# Substitutions in a nanobody designed against Rof

The target was the transcriptional antiterminator Rof from Xanthomonadales.

Target sequence: MPAMPDTPVPYVPINCEFHDVLEATATRRATVVIRFLDDAGLPQQRDTRIVTLSARDGIEYAELATGERVRLDRLLDVDGTALADFATPE

Starting nanobody, numbered sequentially rather than by an antibody scheme: EVQLVESGGGLVQPGRSLTLSCAASGFTSIIVLIGWYRQAPGKQRELVAAILGGRLLYADSVKGRFTISRDNAKNSIYLQMNSLRPEDTALYYCAALTSSNLSSLYWGQGTQVTVSS

Computed backbone of the complex, before any changes:
């Protein structure tokens, strides 16, 4: 059987325009409604602030004032701006 | 009426494969997430694999072994499960989030996968 080449699966960054929304939200220190998938993949909602954006092992996170760290690719919407509205060309 | 109907579960030996199918119908708003969750006895229901806004998500425990795919013409998703292990034993649910309600998943009835010698 043909073997597929061993290629690491890279973290694919979120859409740049959505990333800009997150950066702006963090810089403003705004308390906003944030919806996301938790570690079990279940939807959660918080009324909180994004403290900072961080990266670990090439994966980007939003660190919330609640103490939660959420992968950027697990966000559903921030302050009424939905991730799904920023389709990535390709 | 909204329906998510799973199929393809069964009893298999470790190391074997199964394909799960989920047919979606009756949705009137955009499906933002559709995917597979599983629940083993005594454990919390957890995400296995999903399509979220065109991106593929996998639990770390299944990455490299399971593949989610979608057939939009049939309004169906599939979970190809390879190299099955006893710890994959669980009730597998198809689930969806819609643009009209990002706070609550719609759930199917579940299909049982049992991996045992």
């Amino acid at each position: 059987m043909p073997a597929m080449p061993d290629t690491p699966v890279p973290y694919v960054p979120i859409n740049c325009e959505f990333h800009d929304v997150l950066e702006a939200t963090a810089t403003r220190r705004a308390t906003v409604v944030i919806r996301f998938l938790d570690d079990a993949g279940l939807p959660q909602q918080r009324d909180t602030r994004i403290v900072t954006l961080s990266a670990r092992d090439g994966i980007e996170y939003a660190e919330l004032a609640t103490g939660e760290r959420v992968r950027l690719d697990r966000l559903l919407d921030v302050d009424g701006t939905a991730l799904a509205d920023f389709a990535t060309p390709e | 009426e909204v329906q998510l109907v799973e199929s393809g579960g069964g009893l298999v030996q470790p190391g074997r494969s199964l394909t799960l199918s989920c047919a979606a119908s009756g949705f009137t708003s955009i499906i933002v997430l559709i995917g597979w969750y599983r629940q083993a006895p005594g454990k919390q229901r957890e995400l296995v694999a999903a399509i979220l806004g065109g991106r593929l998500l996998y639990a770390d425990s299944v990455k490299g072994r399971f593949t989610i795919s979608r057939d939009n013409a049939k309004n169906s998703i599939y979970l190809q499960m390879n190299s099955l292990r006893p710890e994959d034993t669980a009730l597998y649910y198809c689930a969806a989030l819609t643009s009209s309600n990002l706070s609550s998943l719609y759930w199917g009835q579940g299909t049982q996968v049992t991996v045992s010698s």

None of these binders was made or assayed; all structures and binding effects are predictions.

Step 1. L52H+S103L changed two residues of the starting binder: Leu52 in CDR2, which lay against target Leu76, and Ser103 in CDR3, which only grazed target Arg35, Pro43 and Gln45. Modeling suggested that the binder gained affinity, and this variant became the working design. His52 kept the Leu76 contact, reached target Leu83 and hydrogen-bonded to the backbone of target Asp73, while Leu103 packed against target Arg35, Pro43, Gln44 and Gln45. Binder Leu57 moved from target Arg74 to Asp73, and binder Lys63 approached the like-charged target Arg71. Either substitution could have supplied the gain.

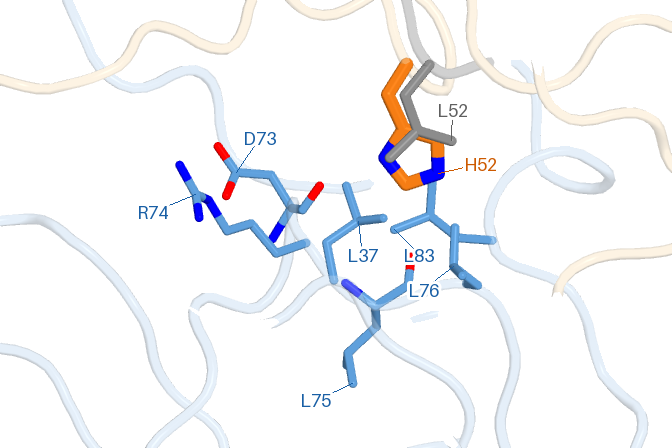
L52H near target Asp73, Leu76 and Leu83, with the old side chain in gray, the new one in orange and target residues in blue. Here and below, any dashes link polar atoms that lie close in one sampled model; only those that persist from model to model count as bonds in the text.

Step 2. H52N+L97Y replaced binder His52, which contacted target Asp73, Leu76 and Leu83, and CDR3 Leu97, which rested on target Leu76. Predicted affinity fell as a result, and the pair was discarded. Asn52 hydrogen-bonded to the target backbone at Asp73 and Leu75 but gave up the ring's packing. Tyr97 kept Leu76 and hydrogen-bonded to target Asp77, while binder Leu102 lost both of those partners. The added polar contacts apparently did not repay the lost packing.

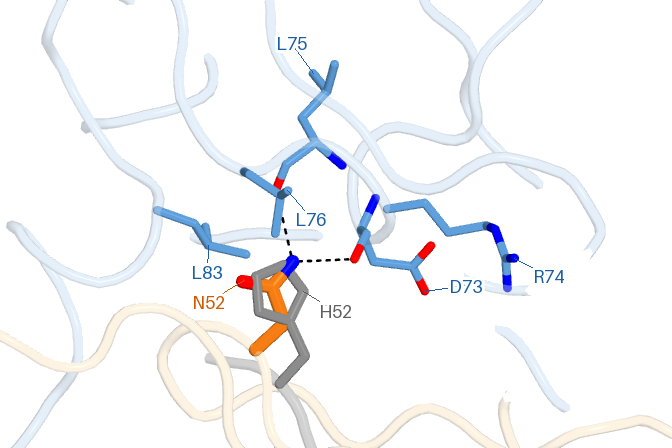
H52N beside target Asp73, Leu75, Leu76 and Leu83.

Step 3. R55N shortened CDR2 Arg55, which hydrogen-bonded to the target backbone at Val12 and Pro13 and lay against Val12 and Ile14. Swapped into the working design, it left computed binding about the same and was not kept. Asn55 preserved the Val12 interactions and traded Pro13 and Ile14 for target Asp73, suggesting that the positive charge was dispensable.

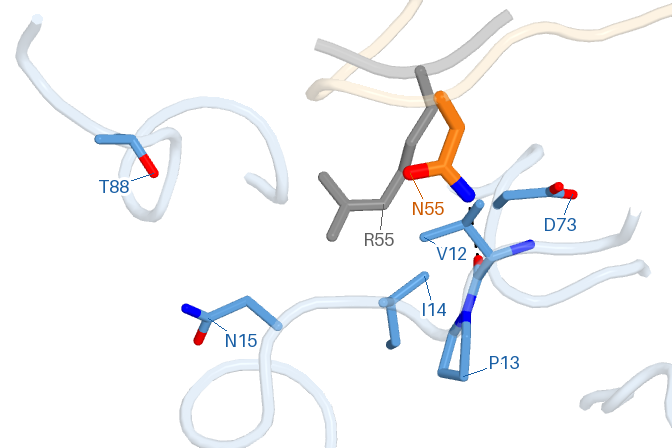
R55N with target Val12, Pro13, Ile14 and Asp73.

Step 4. L103I altered the branching of binder Leu103, which spanned target Arg35, Pro43, Gln44 and Gln45. The binder was predicted to retain its affinity, and leucine stayed. Ile103 packed only against Arg35, so the broader contact seemed to contribute little.

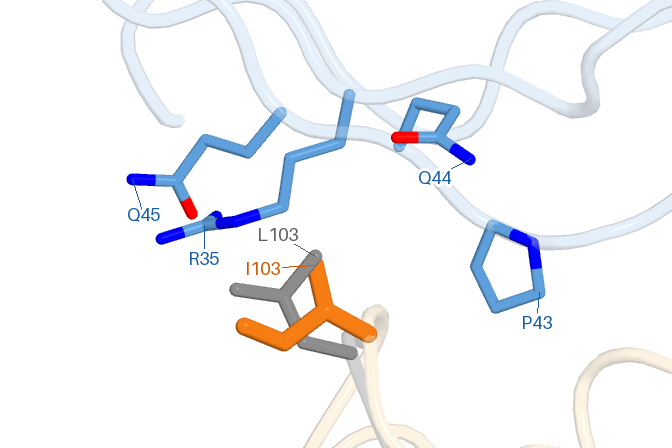
L103I facing target Arg35, Pro43, Gln44 and Gln45.

Step 5. H52L restored the original leucine in place of binder His52, which engaged the target's Asp73 backbone, Leu76 and Leu83. The reversion cost predicted affinity, so histidine remained. Leu52 touched only Leu76. This comparison isolated a benefit of histidine, probably its ability to combine a backbone hydrogen bond with packing against nonpolar side chains.

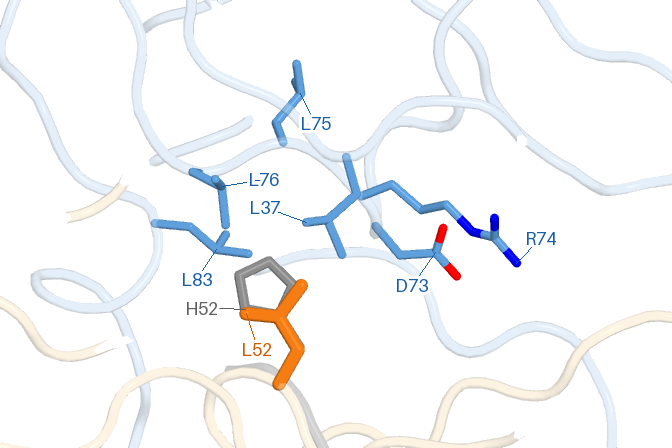
H52L near target Asp73, Leu76 and Leu83.

Step 6. Y58V+L102I changed CDR2 Tyr58, in marginal contact with target Arg74, and CDR3 Leu102, which packed against target Arg35, Leu76 and Asp77. In the working design, the pair made no clear difference to modeled binding and was not adopted. Val58 had no persistent target contact, and Ile102 kept Arg35 and Leu76. Another aliphatic residue thus appeared adequate at binder position 102.

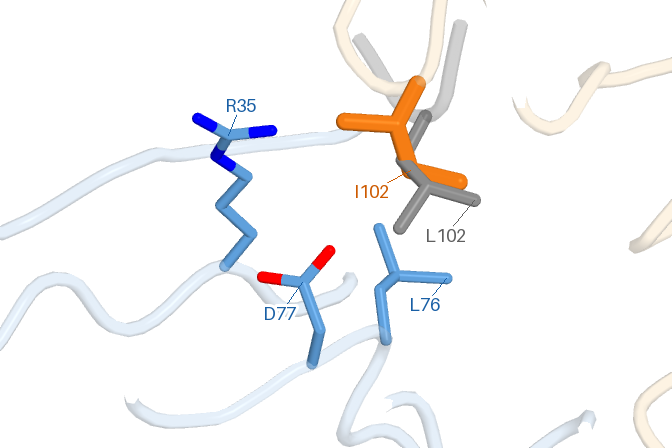
L102I alongside target Arg35, Leu76 and Asp77.

Step 7. L103W placed an indole ring where binder Leu103 met target Arg35 and Pro43 through Gln45. Modeling suggested a large loss of affinity, and the substitution was rejected. Trp103 contacted only Arg35 and Gln45, and neighboring binder Leu102 came off target Leu76. Because isoleucine had been tolerated with less contact, the likelier cause was bulk that disturbed the loop.

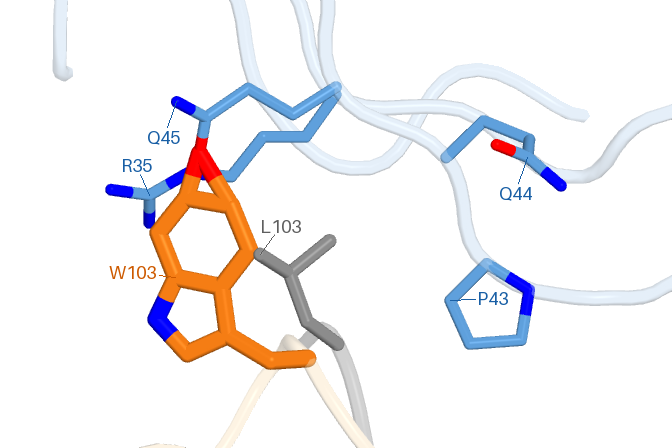
L103W with target Arg35, Pro43, Gln44 and Gln45.

Step 8. Y58M put a flexible chain in place of binder Tyr58, which scarcely reached target Arg74. Predicted affinity was neither gained nor lost, and tyrosine stayed. Met58 found no lasting partner, as might be expected at a peripheral position. Elsewhere, binder Leu56 picked up target Val9, and binder Leu103 lost target Pro43.

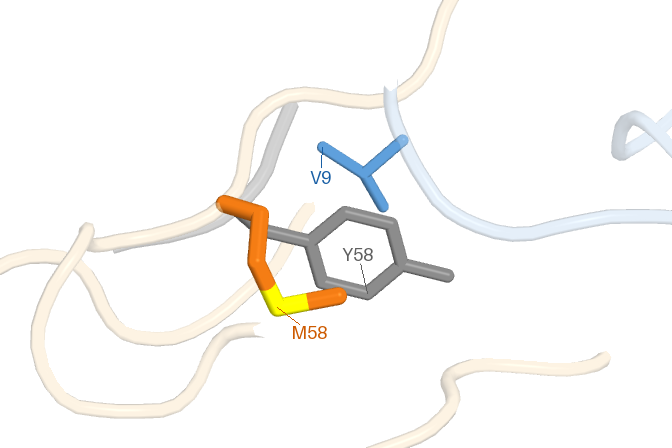
Y58M shown with target Val9.

Step 9. L97N+L102R introduced polar side chains at binder Leu97 and Leu102, both of which covered target Leu76, with Leu102 also touching Arg35 and Asp77. The pair severely impaired computed binding and was dropped. Asn97 made no stable target contact, whereas Arg102 still met Leu76 and formed a salt bridge with target Asp85. Binder His52 also lost target Leu83. Poorer nonpolar cover around Leu76 plausibly outweighed the new ion pair, although neither substitution was examined alone.

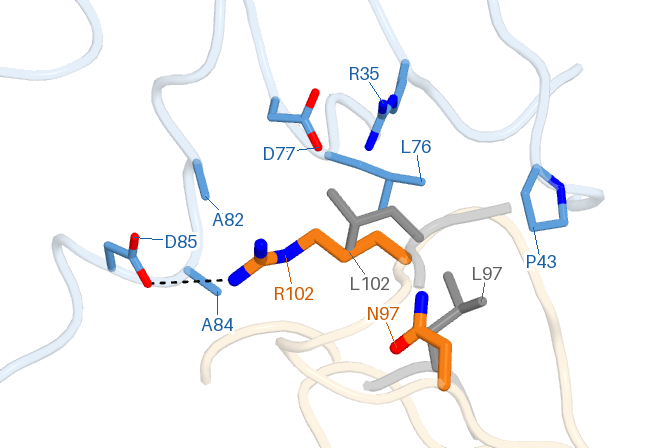
L97N+L102R near target Arg35, Leu76, Asp77 and Asp85.

Step 10. L33W enlarged CDR1 Leu33, which sat against target Leu37. The modeled binder lost a great deal of affinity, and leucine was retained. The complex could not be placed reliably, so no new contacts could be assigned. The site may have lacked room for tryptophan.

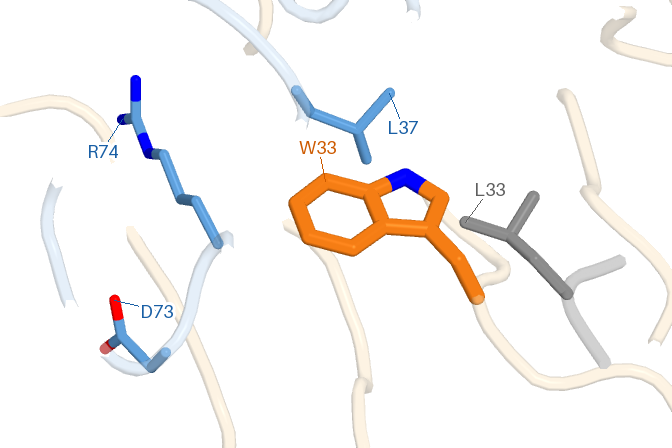
L33W with target Leu37, Asp73 and Arg74.

Step 11. L97I+L103D changed binder Leu97, on target Leu76, and binder Leu103, on target Arg35 and Pro43 through Gln45. Predicted affinity declined, leaving the working design unchanged. Ile97 still touched Leu76, and Asp103 exchanged leucine's packing for a salt bridge with Arg35. As in steps 2 and 7, binder Leu102 lost Leu76, which may have mattered more than the added charge pairing.

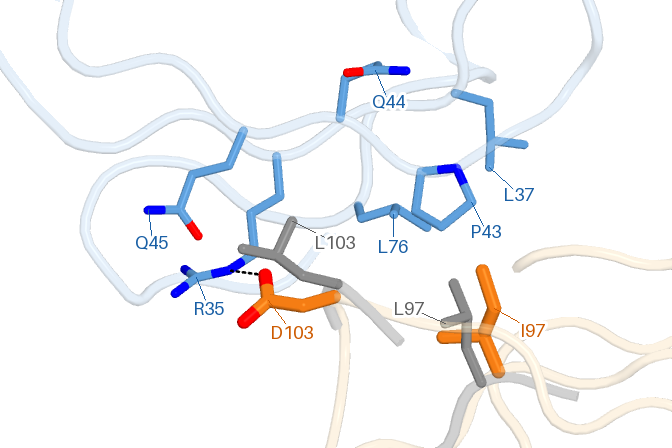
L97I+L103D beside target Arg35, Pro43, Gln45 and Leu76.

Step 12. R55I removed the binder arginine that hydrogen-bonded to the target backbone at Val12 and Pro13 and packed against Val12 and Ile14. The substitution boosted predicted binding and entered the working design. Ile55 made no hydrogen bonds but rested against target Ile14 and Asp73. Asparagine had also removed the charge and reached Asp73 without benefit, so compact hydrophobic contact with Ile14 was the likelier explanation.

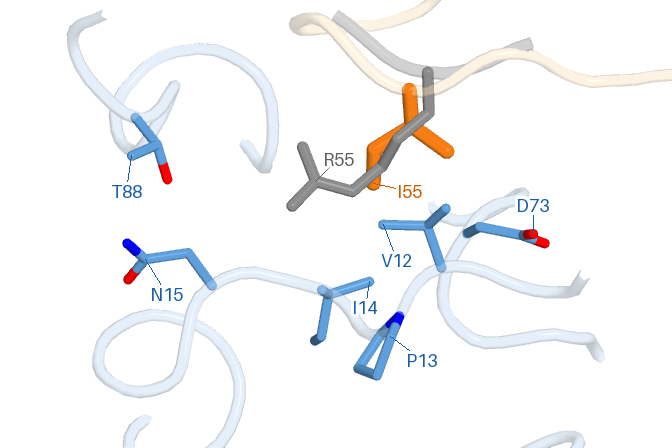
R55I among target Val12, Pro13, Ile14 and Asp73.

Step 13. I30P+V32Y altered CDR1 at Ile30, which had no consistent target contact, and Val32, which touched target Ala84. Modeling indicated a gain in affinity, and both substitutions were carried forward. Tyr32 extended across target Ala82, Ala84 and Asp85 and hydrogen-bonded to Asp85, while Pro30 remained without a partner. The small alanines probably offered an accessible surface for the ring, but proline may also have helped by restraining the loop.

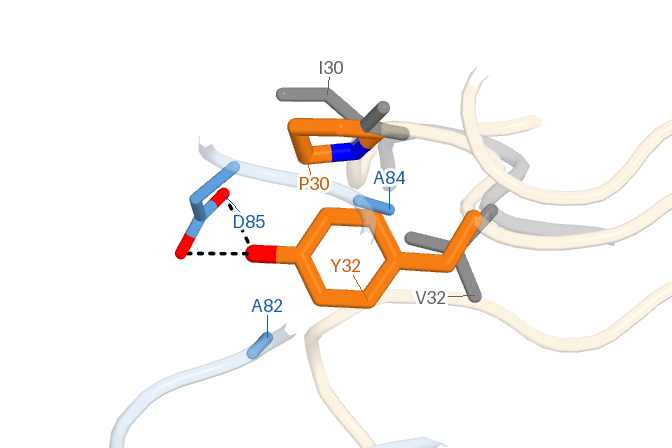
I30P+V32Y with target Ala82, Ala84 and Asp85.

Step 14. L103N substituted a small amide for the binder leucine lying across target Arg35 and Pro43 through Gln45. Computed affinity neither rose nor fell appreciably, and leucine was kept. Asn103 hydrogen-bonded to Arg35 and Gln45, suggesting that neutral polar contacts could replace packing on this largely polar patch.

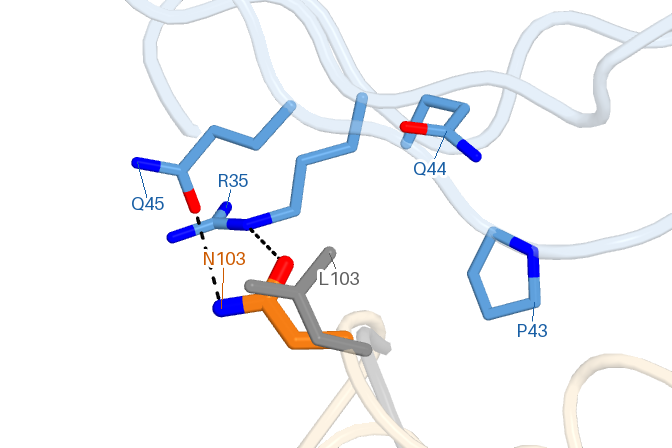
L103N facing target Arg35, Pro43, Gln44 and Gln45.

Step 15. H52Y+G53A enlarged adjacent CDR2 residues: His52, which engaged target Asp73, Leu76 and Leu83, and Gly53, which skimmed target Leu83, Ala84 and Ala87. Placed in the working design, the pair sharply weakened predicted binding and was rejected. Tyr52 kept the leucine contacts and added target Leu75, but hydrogen-bonded to the backbone of Leu75 and Leu76 instead of Asp73. Ala53 met Ala84. Binder Tyr32 exchanged target Asp85 for Leu76, and binder Ile55 exchanged target Ile14 for Leu83. The combined bulk probably displaced these neighbors from more favorable sites.

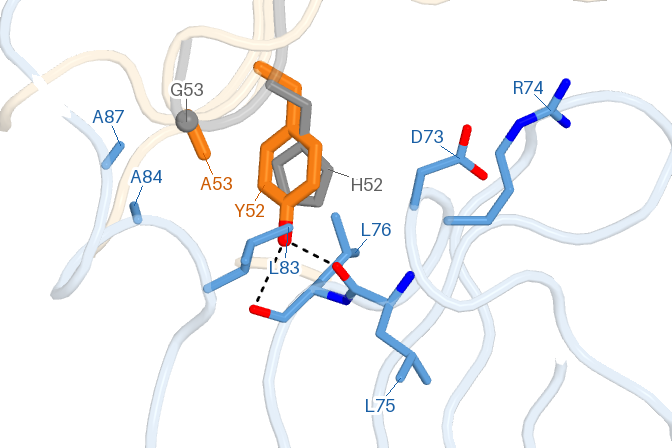
H52Y+G53A near target Asp73, Leu75, Leu76, Leu83 and Ala84.

Step 16. L103N+S104E changed binder Leu103, on target Arg35 and Pro43 through Gln45, together with CDR3 Ser104, which only brushed Pro43. Modeling suggested that the binder retained its affinity, and the pair was not adopted. Asn103 again hydrogen-bonded to Arg35 and Gln45. Glu104 hardly engaged Pro43, which probably explained why its charge mattered little.

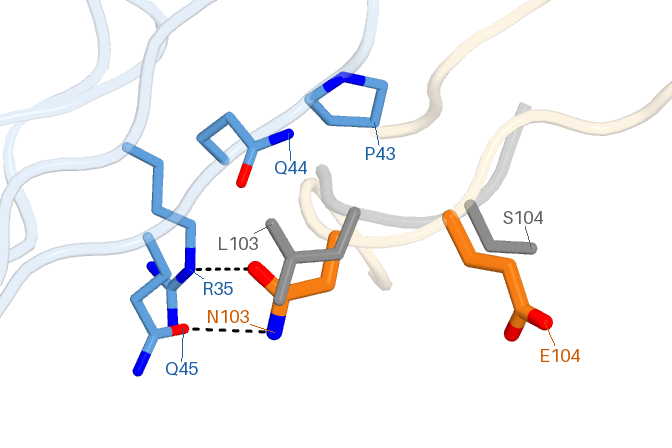
L103N+S104E with target Arg35, Pro43, Gln44 and Gln45.

Step 17. L102H+L105F introduced rings in CDR3 at Leu102, then against target Leu76 and Asp77, and Leu105, against target Pro43. Predicted affinity dropped steeply as a result, and both leucines stayed. His102 lost those contacts and only grazed target Arg35, whereas Phe105 remained on Pro43. Uncovering Leu76 was a plausible cause, though a penalty from the larger phenylalanine could not be excluded.

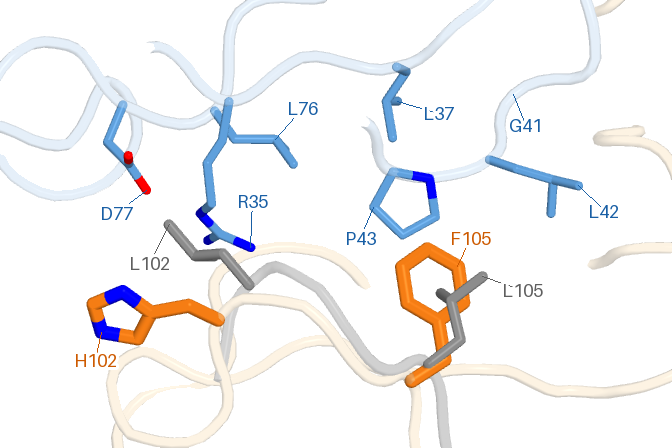
L102H+L105F beside target Arg35, Pro43, Leu76 and Asp77.

Step 18. L57Y+L105F replaced CDR2 Leu57, which touched target Asp73, and binder Leu105, on target Pro43. This pair greatly impaired modeled binding and was set aside. Tyr57 packed against target Leu37, Arg74 and Leu76 and hydrogen-bonded to the Leu75 backbone, while Phe105 kept Pro43. However, the binder shifted on the target, and its Tyr32 gave up target Ala82, Ala84 and the Asp85 hydrogen bond for Leu76 and Asp77. That rearrangement may have caused the loss, but Phe105, shared with step 17, also remained suspect.

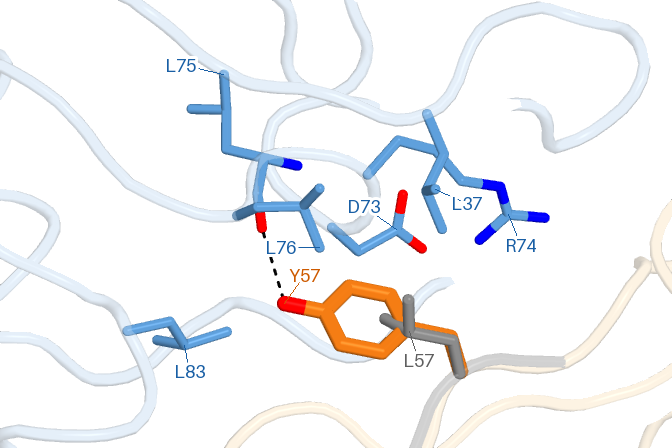
L57Y near target Leu37, Arg74, Leu75 and Leu76, with the old binder superimposed on the new pose.

Step 19. Y58F removed the hydroxyl from binder Tyr58, which lay at the fringe of target Arg74. The binder kept about the same predicted affinity, and the substitution was not taken up. Phe58 contacted target Val9. Together with the valine and methionine variants, this suggested that the position contributed little.

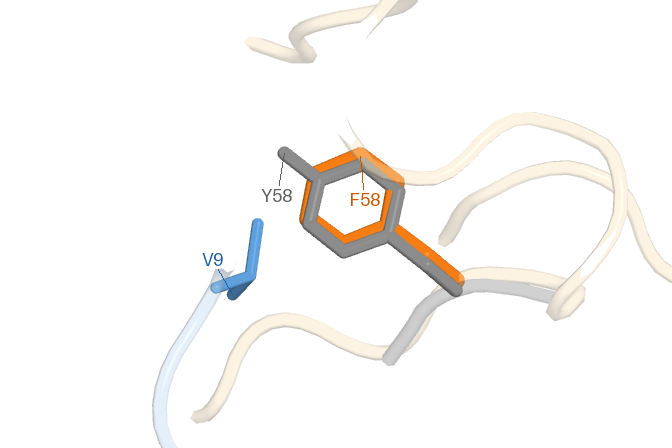
Y58F shown with target Val9.

The best design was the one reached in step 13. It carried I30P+V32Y+L52H+R55I+S103L, had a confidently modeled interface and was predicted to bind far better than the starting nanobody.

Final sequence: EVQLVESGGGLVQPGRSLTLSCAASGFTSPIYLIGWYRQAPGKQRELVAAIHGGILLYADSVKGRFTISRDNAKNSIYLQMNSLRPEDTALYYCAALTSSNLLSLYWGQGTQVTVSS

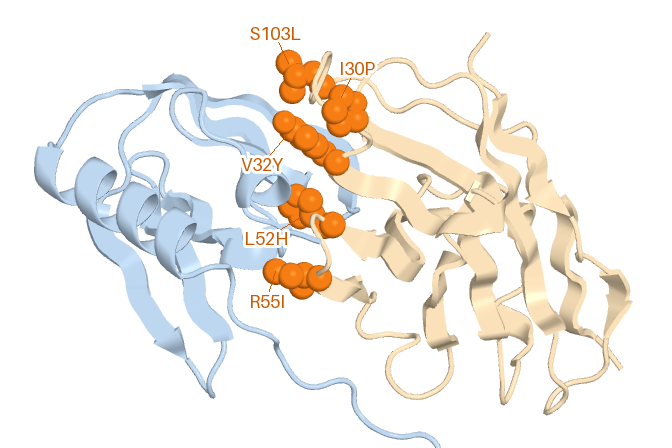
The final complex, with the target in pale blue, the binder in pale orange and side chains that differ from the start as orange spheres.

Overall, the predictions favored close packing around target Leu76, supplied by binder Leu97, leucine or isoleucine at position 102, and His52, which also hydrogen-bonded to the target's Asp73 backbone. They further favored a compact hydrophobic residue at binder position 55, against target Ile14, and binder Tyr32, examined only together with Pro30, over target Ala82, Ala84 and Asp85. Binder Leu33 and Leu105 covered target Leu37 and Pro43, respectively, while framework Tyr37, Leu47 and Trp107, never varied, held target Ala40 through Leu42. Binder position 103 accepted medium-sized neutral side chains, and positions 58 and 104 tolerated the substitutions tried.

The predictions disfavored tryptophan at binder positions 33 and 103 and leucine at 52. On evidence from paired substitutions only, they also disfavored polar residues at 97 and 102, aspartate at 103, and added bulk at 52, 53, 57 and 105. New hydrogen bonds or salt bridges did not rescue predicted affinity when packing around target Leu76 was lost or neighboring binder residues were displaced.